Q: The target is an HK97 gp10 family phage protein from Hyphomicrobiales: MSHLKALKLTSAVPFRASVDPVQRSREKMIAALSEQKQMAEAKIAGQAFTPTHIVRKKNAEGVRVEVEAPKRVRQGWFIDGNGKVFFAIRYAGKAIEFAKDKNAIEAGELSALPKIIDTLIEAVRAGELDAQLTAAAVERGKMLRRAG

The starting nanobody, numbered sequentially, is: QVQLVESGGGSVQAGGSLRLSCAASGYTSSYYLIGWFRQAPGKEREGVAALGTISRSAYYADSVKGRFTVSLDNAKNTVYLQMNSLKPEDTALYYCAANRYYGGGTFGAGDFHYWGQGTQVTVSA

Predicted starting complex, target first:
Amino acid sequence: MSHLKALKLTSAVPFRASVDPVQRSREKMIAALSEQKQMAEAKIAGQAFTPTHIVRKKNAEGVRVEVEAPKRVRQGWFIDGNGKVFFAIRYAGKAIEFAKDKNAIEAGELSALPKIIDTLIEAVRAGELDAQLTAAAVERGKMLRRAG
Amino acid sequence: QVQLVESGGGSVQAGGSLRLSCAASGYTSSYYLIGWFRQAPGKEREGVAALGTISRSAYYADSVKGRFTVSLDNAKNTVYLQMNSLKPEDTALYYCAANRYYGGGTFGAGDFHYWGQGTQVTVSA
């Protein structure tokens, strides 16, 4: 007895653009860097930074809809005890090392961040961080497969 | 306030070429993806191609790979779809769409939130 006979079987193909893992990690990092740039630009301009994202919810009628909701974005830059600004970024739950033992970029002041972030976006596009992104993605995959 | 305007549709014989344009107007924030979709009469809307506007990565449906090319002109905030070696089955209303929230990974039509009104492409045998 086949349980499949109780189902309406059909031939349907969703459109999905597949990306290789390296390209996917670059896209995710570029999106994160773009958000950091927007946050920095808002701070420099004295404006609120109110990012949003799309979430899927059921409405009052029980129909699944997509709604725009507030998004929490962790600030990447920080200021040391001397007032100097540094930029760092995380990927897959890990701080990125831009070079061996170098987890941050010295910006000096807040106004330098947008250009520094643009430079990082170009570095990601050129593949200069692929090893770091791959390592972080592999480590997160291991952590997600572990129980607790 | 954000609008996407397609242009460049028309009629062409099989084997011909057309270039579609998708221009953003109004609020000019960066979009992370611009996608091209098409819908033939009586069929569901299907994905054709997409471009990561910051990453510059291009994505294609298997049915158009090697024949269609997406590109970006940053100065004009315009994405192009170059369609070569057109076939009658490419006949459809072509839409451009934008995803402002793309954070990487796989995507489909349901991930696009801003849509143009479409431009007709007709390919005669």
């Amino acid at each position: 007895m086949s349980h499949l006979k109780a189902l309406k079987l059909t031939s349907a193909v969703p459109f999905r653009a597949s990306v290789d893992p390296v390209q996917r990690s670059r896209e995710k990092m570029i999106a994160a860097l773009s958000e950091q740039k927007q946050m920095a630009e808002a701070k420099i301009a004295g404006q609120a930074f109110t990012p949003t994202h799309i979430v899927r919810k059921k409405n009052a009628e029980g129909v699944r809809v997509e709604v725009e909701a507030p998004k929490r974005v962790r600030q990447g830059w920080f200021i040391d005890g001397n007032g100097k600004v540094f930029f760092a970024i995380r990927y897959a739950g890990k701080a990125i090392e831009f070079a061996k033992d170098k987890n941050a970029i010295e910006a000096g002041e807040l106004s330098a961040l947008p250009k520094i972030i643009d430079t990082l976006i170009e570095a990601v596009r050129a593949g200069e961080l692929d090893a770091q992104l791959t390592a972080a993605a592999v480590e997160r995959g291991k952590m997600l497969r572990r129980a607790g | 306030q954000v609008q996407l305007v397609e242009s460049g549709g028309g009629s062409v014989q099989a084997g011909g070429s057309l270039r579609l344009s998708c221009a953003a107007s109004g609020y000019t924030s960066s979009y992370y993806l611009i996608g091209w979709f098409r819908q033939a009469p009586g069929k569901e809307r299907e994905g054709v191609a997409a471009l990561g506007t910051i990453s510059r990565s291009a994505y294609y449906a298997d049915s158009v790979k090697g024949r269609f090319t997406v590109s970006l002109d940053n100065a004009k905030n315009t994405v192009y779809l170059q369609m070569n070696s057109l076939k009658p089955e490419d006949t459809a209303l072509y839409y451009c769409a934008a995803n402002r929230y793309y954070g990487g990974g796989t995507f489909g039509a349901g991930d696009f939130h801003y849509w143009g009104q479409g431009t007709q492409v007709t390919v005669s045998a």

A: All structures and binding effects here are model predictions, not experimental findings.

Q: What is the nanobody mutation Ile54Tyr likely to do to binding?

A: Likely diminish it greatly. Ile54, in CDR2, rests against the target's helical residues Ile30 and Ile121. With tyrosine there, no reliable complex is predicted, perhaps because a bulky ring with a polar tip fits this hydrophobic spot poorly.

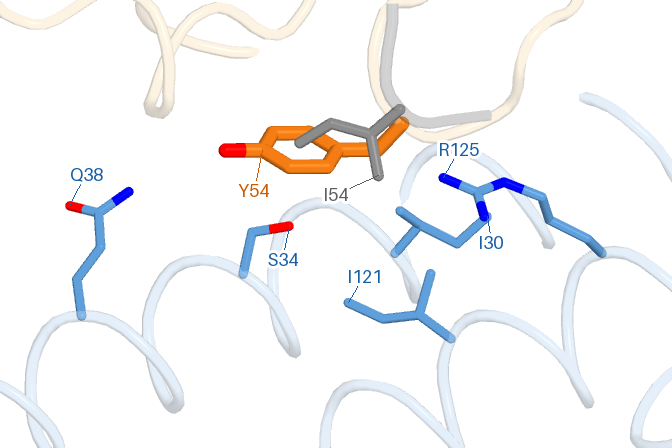
Ile54Tyr beside target Ile30, Ile121 and Arg125, with the old side chain gray, the new one orange and target residues blue. The close-ups each come from a single predicted structure, whose polar contacts are dashed; only those that persist from model to model count as bonds in the text.

Q: How does Tyr102Phe compare with the baseline in affinity?

A: It matches it closely in the prediction. This CDR3 ring lies against target Glu27 either way, and phenylalanine also reaches target Arg24, so the hydroxyl seems dispensable. Elsewhere, the nanobody's Arg100 gains a hydrogen bond to target Thr52 and its Tyr32 loses one to target Gln38. The mutation is not kept.

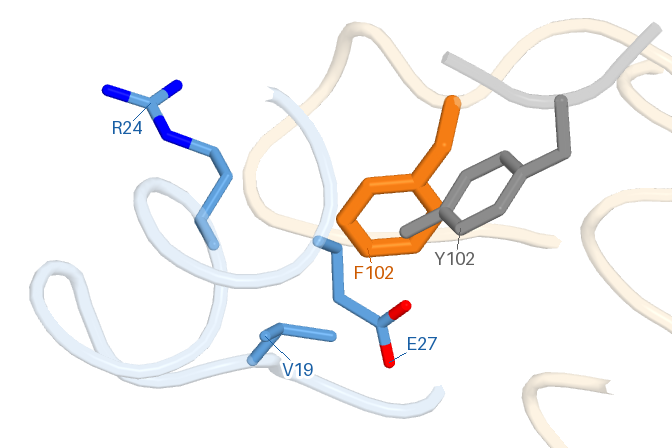
Tyr102Phe with target Val19, Arg24 and Glu27.

Q: What's the verdict on Tyr32Gln?

A: Neutral, with predicted binding about the same. Tyr32, in CDR1, leans on target Ser34 and hydrogen-bonds to target Gln38, whereas glutamine only grazes Ser34. A new backbone hydrogen bond between nanobody Ile54 and target Arg125 may offset the loss. The starting design stays the baseline.

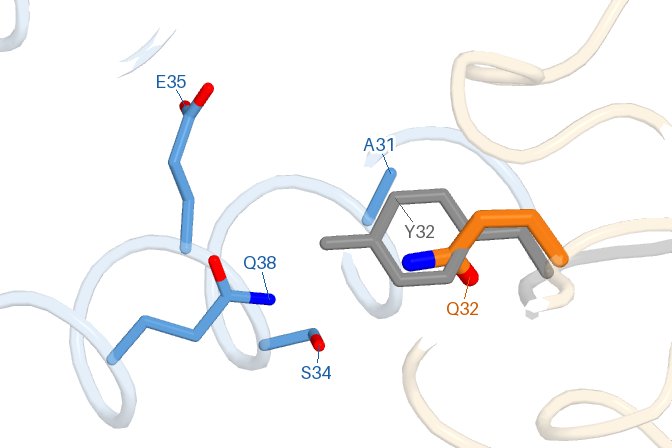
Tyr32Gln with target Ala31, Ser34, Glu35 and Gln38.

Q: What are Ser55Asn, Gly103Arg and Gly104Ser likely to do together?

A: Likely weaken binding, and no dependable pose emerges. Ser55, in CDR2, hydrogen-bonds to target Glu27, while the CDR3 glycines skim the same helix around Glu27 and Lys28. Larger side chains may crowd it or restrict the loop, but no single mutation can be blamed. None is kept.

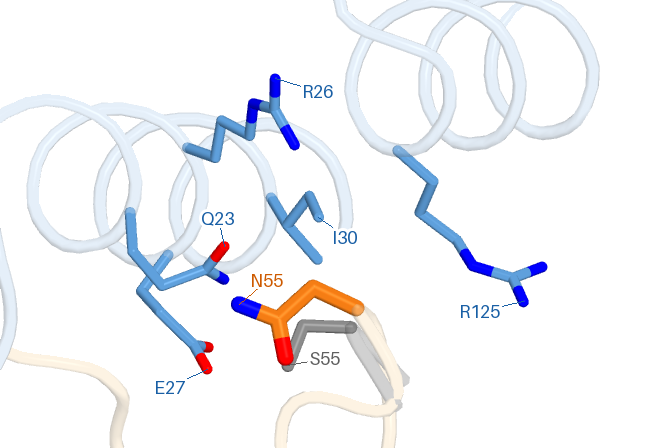
Ser55Asn laid onto the earlier pose, with target Gln23, Glu27 and Ile30.

Q: How does Gly110Arg compare with the baseline?

A: It is predicted to outperform it. Gly110, in CDR3, only brushes target Glu66. Arginine sits near target Arg56, a pairing of like charges that does not explain a gain. However, the nanobody's neighboring Asp111 now forms a salt bridge with that Arg56, so the benefit may be indirect. This becomes the baseline.

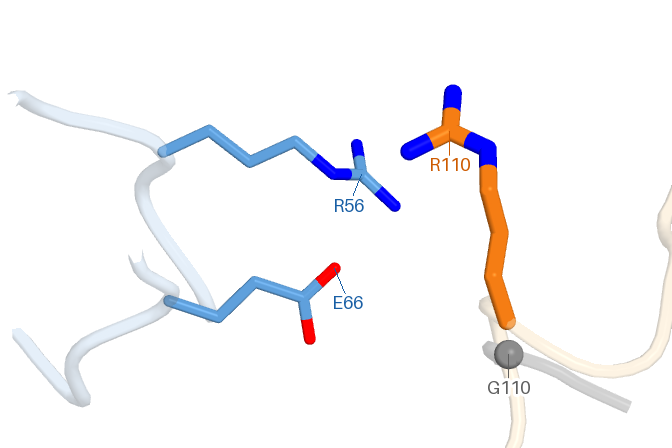
Gly110Arg with target Arg56 and Glu66.

Q: What's the verdict on Tyr101Leu?

A: Unfavorable, with far weaker predicted binding. Tyr101, in CDR3, lies along the target strand at Thr52, His53 and Ile54 and hydrogen-bonds to target Glu68. Leucine has neither the broad ring nor the hydroxyl, which this arrangement may depend on, and the variant has no convincing placement. The baseline stands.

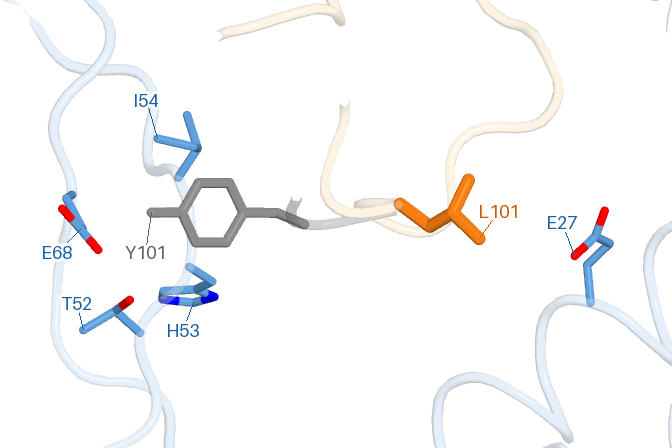
Tyr101Leu laid onto the earlier pose, with target Thr52, His53, Ile54 and Glu68.

Q: What are Ile54Tyr, Tyr101Leu and Tyr102Phe likely to do as a set?

A: Likely diminish binding sharply, leaving the pose uncertain. The original residues meet target Ile30, the Thr52 strand and Glu27, respectively. The first two mutations each fared badly alone, and adding Phe102 does not rescue the pair. The set is dropped.

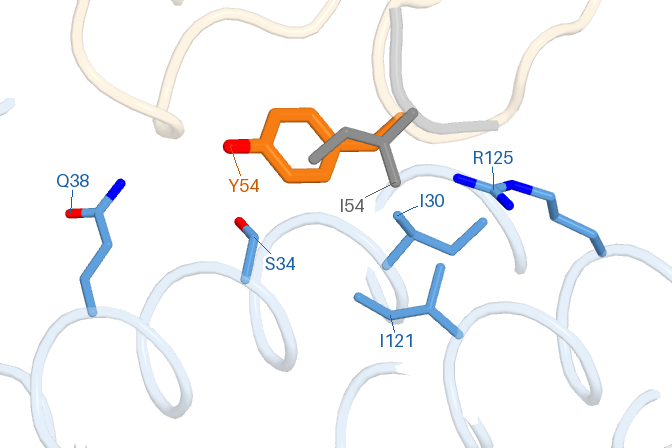
Ile54Tyr with target Ile30, Ser34, Ile121 and Arg125.

Q: How does the variant with Tyr59Leu, Gly103Phe and Thr106Gln compare?

A: It falls far short of the baseline in the prediction, without a trustworthy pose. Tyr59, in CDR2, covers target Ala17, Val19 and Gln23 and hydrogen-bonds to target Glu27, a bond leucine cannot make. The other mutations add bulk where CDR3 passes lightly over the target. Any of them could be responsible, and none is kept.

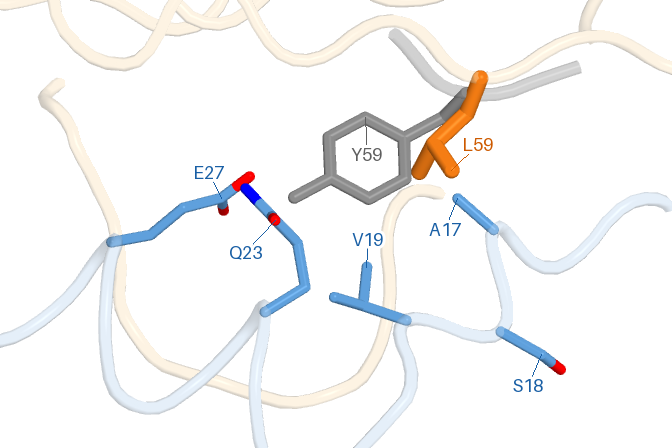
Tyr59Leu with target Ala17, Val19, Gln23 and Glu27.

Q: What's the verdict on Ile54Val, Arg110Gly and His113Phe?

A: Strongly unfavorable in the model, which cannot place the nanobody reliably. Valine shortens the side chain that meets target Ile30, and Gly110 undoes the earlier gain. His113, in CDR3, contacts the target's Ile54 and hydrogen-bonds to its Glu66, which phenylalanine's ring cannot do. These effects cannot be separated, and the baseline stays.

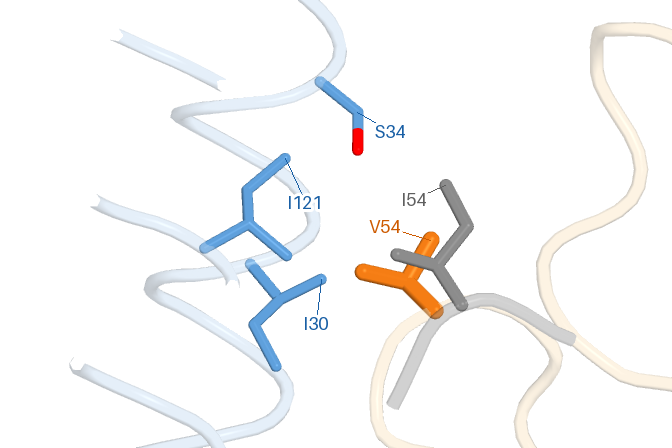
Ile54Val laid onto the earlier pose, with target Ile30, Ser34 and Ile121.

Q: What are Tyr31Phe, Ser57Asp and Phe107Leu likely to do?

A: Likely reduce binding greatly, with no clear pose. In the baseline, Tyr31 in CDR1 hydrogen-bonds to target Glu27, Ser57 in CDR2 bonds to target Gln23, and Phe107 in CDR3 rests on target Phe15 and Ala17. Losing a hydroxyl, adding negative charge near Glu27 and removing an aromatic ring are all plausible costs. The set is discarded.

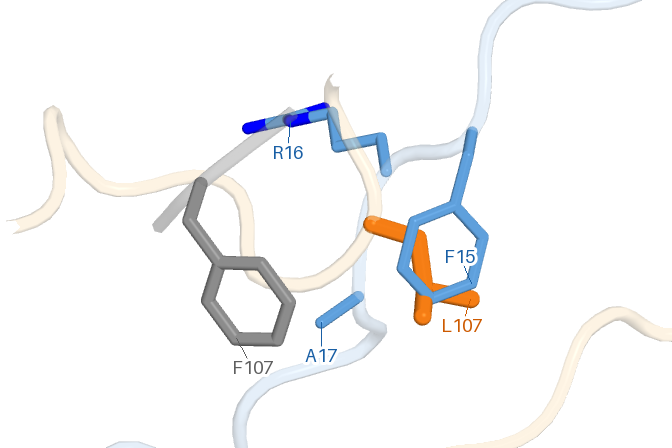
Phe107Leu laid onto the earlier pose, with target Phe15, Arg16 and Ala17.

Q: How does Ile54Tyr alone compare, now that the baseline carries Arg110?

A: It falls far short in predicted affinity. Isoleucine's contact with target Ile30 again gives way to an unresolved pose, so Arg110 apparently does not make tyrosine tolerable. Ile54 stays.

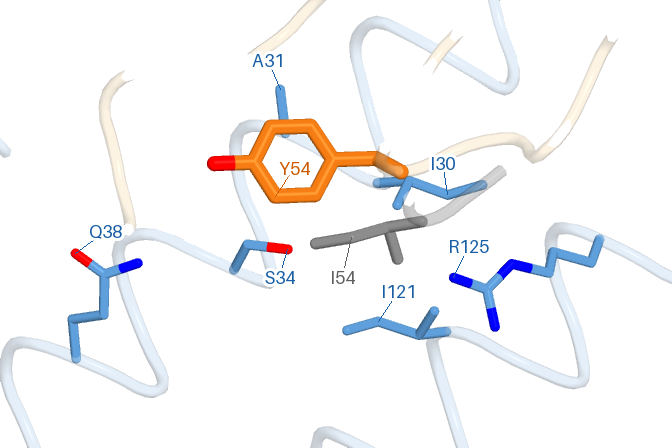
Ile54Tyr with target Ile30, Ala31, Ile121 and Arg125.

Q: What's the verdict on Ser55Asp, Tyr59His and Phe107Leu?

A: Unfavorable, with much weaker predicted binding and no credible pose. Ser55 and Tyr59 both hydrogen-bond to target Glu27. Aspartate could repel that carboxylate, histidine has a shorter reach than tyrosine, and leucine offers target Phe15 less surface. Their separate shares are unknown, and none is carried forward.

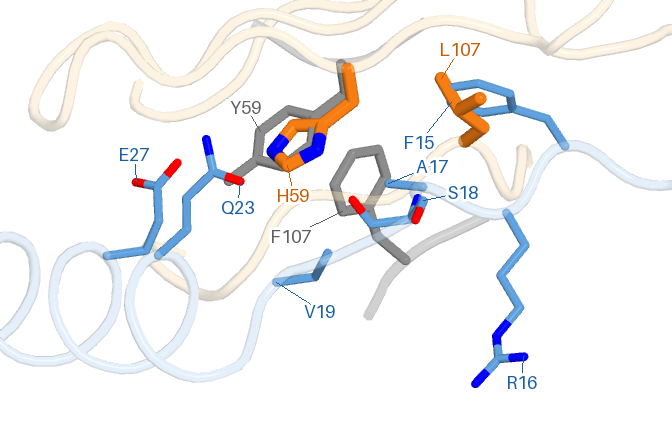
Tyr59His and Phe107Leu laid onto the earlier pose, with target Phe15, Ala17, Val19 and Glu27.

Q: What are Tyr31Arg, Ile54Gly and His113Ser likely to do?

A: Likely diminish binding severely, and the placement is again doubtful. Arginine replaces a ring that touches target Ala31 and bonds to Glu27. Glycine removes the side chain facing target Ile30, and serine may be too short to reach target Glu66. The culprit is not isolated, and the baseline holds.

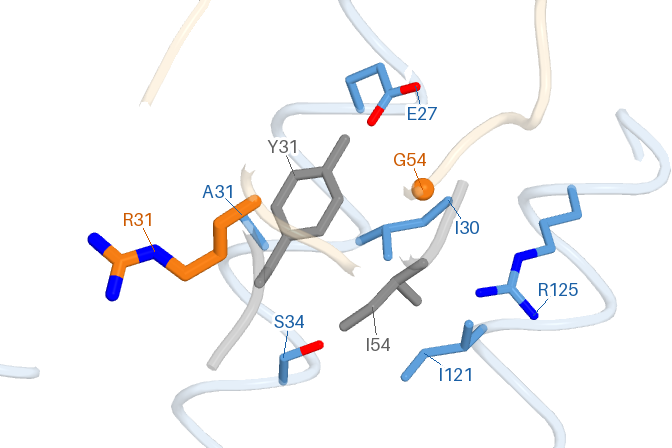
Ile54Gly and Tyr31Arg with target Glu27, Ile30, Ala31 and Ile121.

Q: How does the combination of Tyr32Gln, Tyr101Leu and Tyr102Phe compare?

A: It is predicted to outperform the baseline by a wide margin, in a shifted pose, and replaces it. Tyr32 had no consistent contact in the outgoing baseline, but Gln32 hydrogen-bonds to target Glu27 and touches target Ala31. Residue 101 leaves the strand, with leucine settling against the target helix at Ala31 and Ser34. Residue 102 moves from Glu27 to nestle among target Glu35, Gln38, Phe49, Pro51, Lys71 and Val73, its backbone hydrogen-bonding to Glu35 and Lys71. Elsewhere, nanobody Arg100 bonds to target Thr52, while nanobody Ser57 lets go of target Gln23.

In earlier single trials these mutations were neutral or harmful, so the gain seems to belong to the combination, perhaps because it lets the phenyl ring reach a partly hydrophobic pocket.

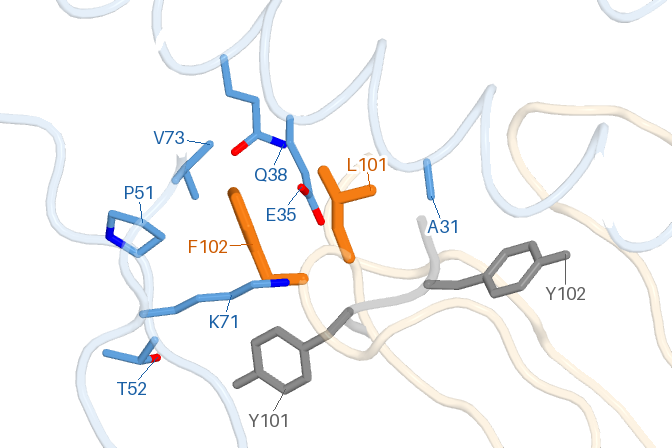
Tyr102Phe and Tyr101Leu, the old binder laid onto the new pose, with target Ala31, Glu35, Pro51 and Val73.

Q: What's the verdict on Leu101Lys?

A: Unfavorable, with a large predicted loss. Leucine sits against target Ala31 and Ser34, but lysine only grazes the target's Ile54. The pose shifts, returning nanobody Phe102 to target Glu27 and parting Gln32 from target Ala31. A compact, uncharged side chain seems to help hold the newer arrangement, so Leu101 stays.

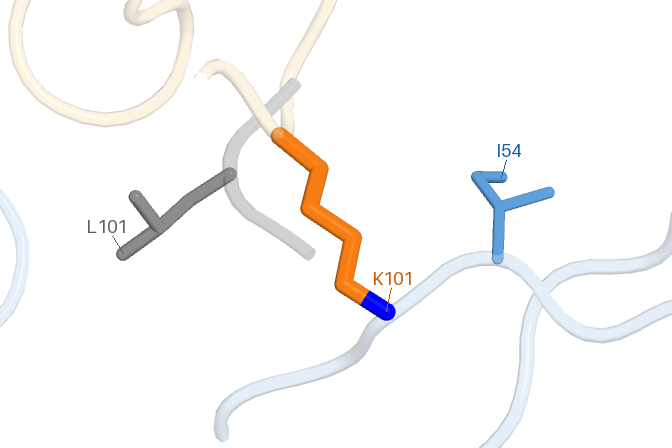
Leu101Lys, the old binder laid onto the new pose, with target Ile54.

Q: What is Thr106Gly likely to do?

A: Likely enhance binding. Thr106, in CDR3, just brushes target Lys28, and glycine makes no lasting contact. The backbone hydrogen bond to target Ser18 passes from nanobody Asp62 to Tyr60, and Gln32 loses its bond to the backbone of target Glu27. These changes do not clearly explain the gain, though glycine may let the loop settle more easily. The mutation is kept.

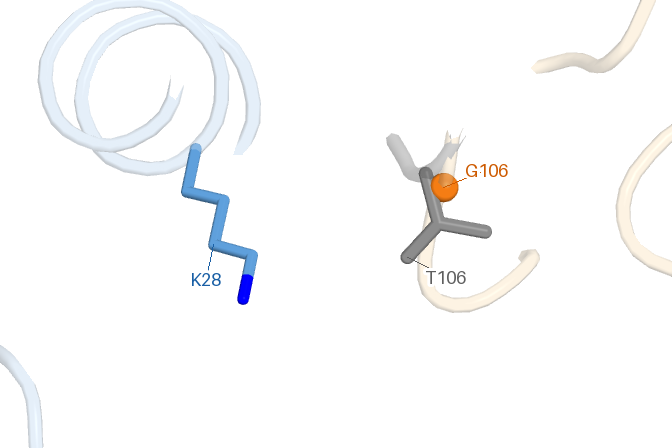
Thr106Gly with target Lys28.

Q: Which design comes out best overall?

A: The one carrying Tyr32Gln, Tyr101Leu, Tyr102Phe, Thr106Gly and Gly110Arg. It is predicted to bind far better than the start, with a confidently modelled interface.

Its sequence is: QVQLVESGGGSVQAGGSLRLSCAASGYTSSYQLIGWFRQAPGKEREGVAALGTISRSAYYADSVKGRFTVSLDNAKNTVYLQMNSLKPEDTALYYCAANRLFGGGGFGARDFHYWGQGTQVTVSA

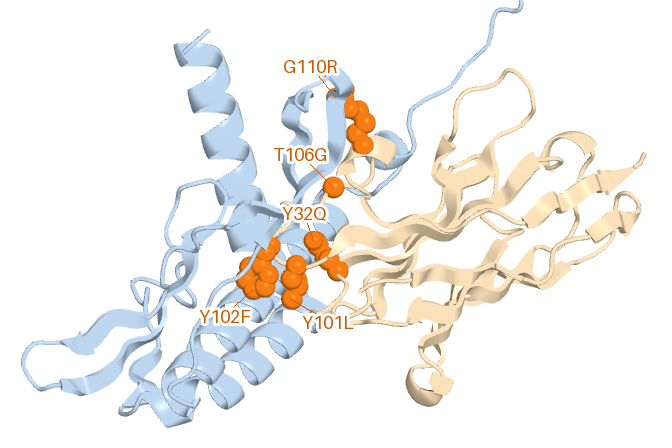
The final complex, with the target pale blue, the nanobody pale orange and side chains that differ from the start as orange spheres.

Q: What does this target want from a binder?

A: The predictions favor nonpolar side chains along its helix and the adjoining pocket: Ile54 against target Ile30, Leu101 against target Ala31, Ser34 and Glu35, and Phe102 beside target Phe49, Pro51 and Val73. Leu101 and Phe102 pay off only in the company of Gln32. The aromatic rings of Tyr59 and Phe107 cover target Phe15 and Val19.

They also favor hydrogen-bond donors facing the target's acidic residues: Ser55 and Tyr59 at Glu27, His113 at Glu66, and Arg100 in a salt bridge with Glu68. Gly106 and Arg110 each help without an attractive contact of their own.

In the nanobody, the predictions argue against tyrosine at 54, lysine at 101, and leucine at 101 without its partners. Smaller residues at 54, bulk at 103, acidic residues at 55 or 57, and replacements for Tyr59, Phe107 or His113 also look risky, though these appear only in combinations.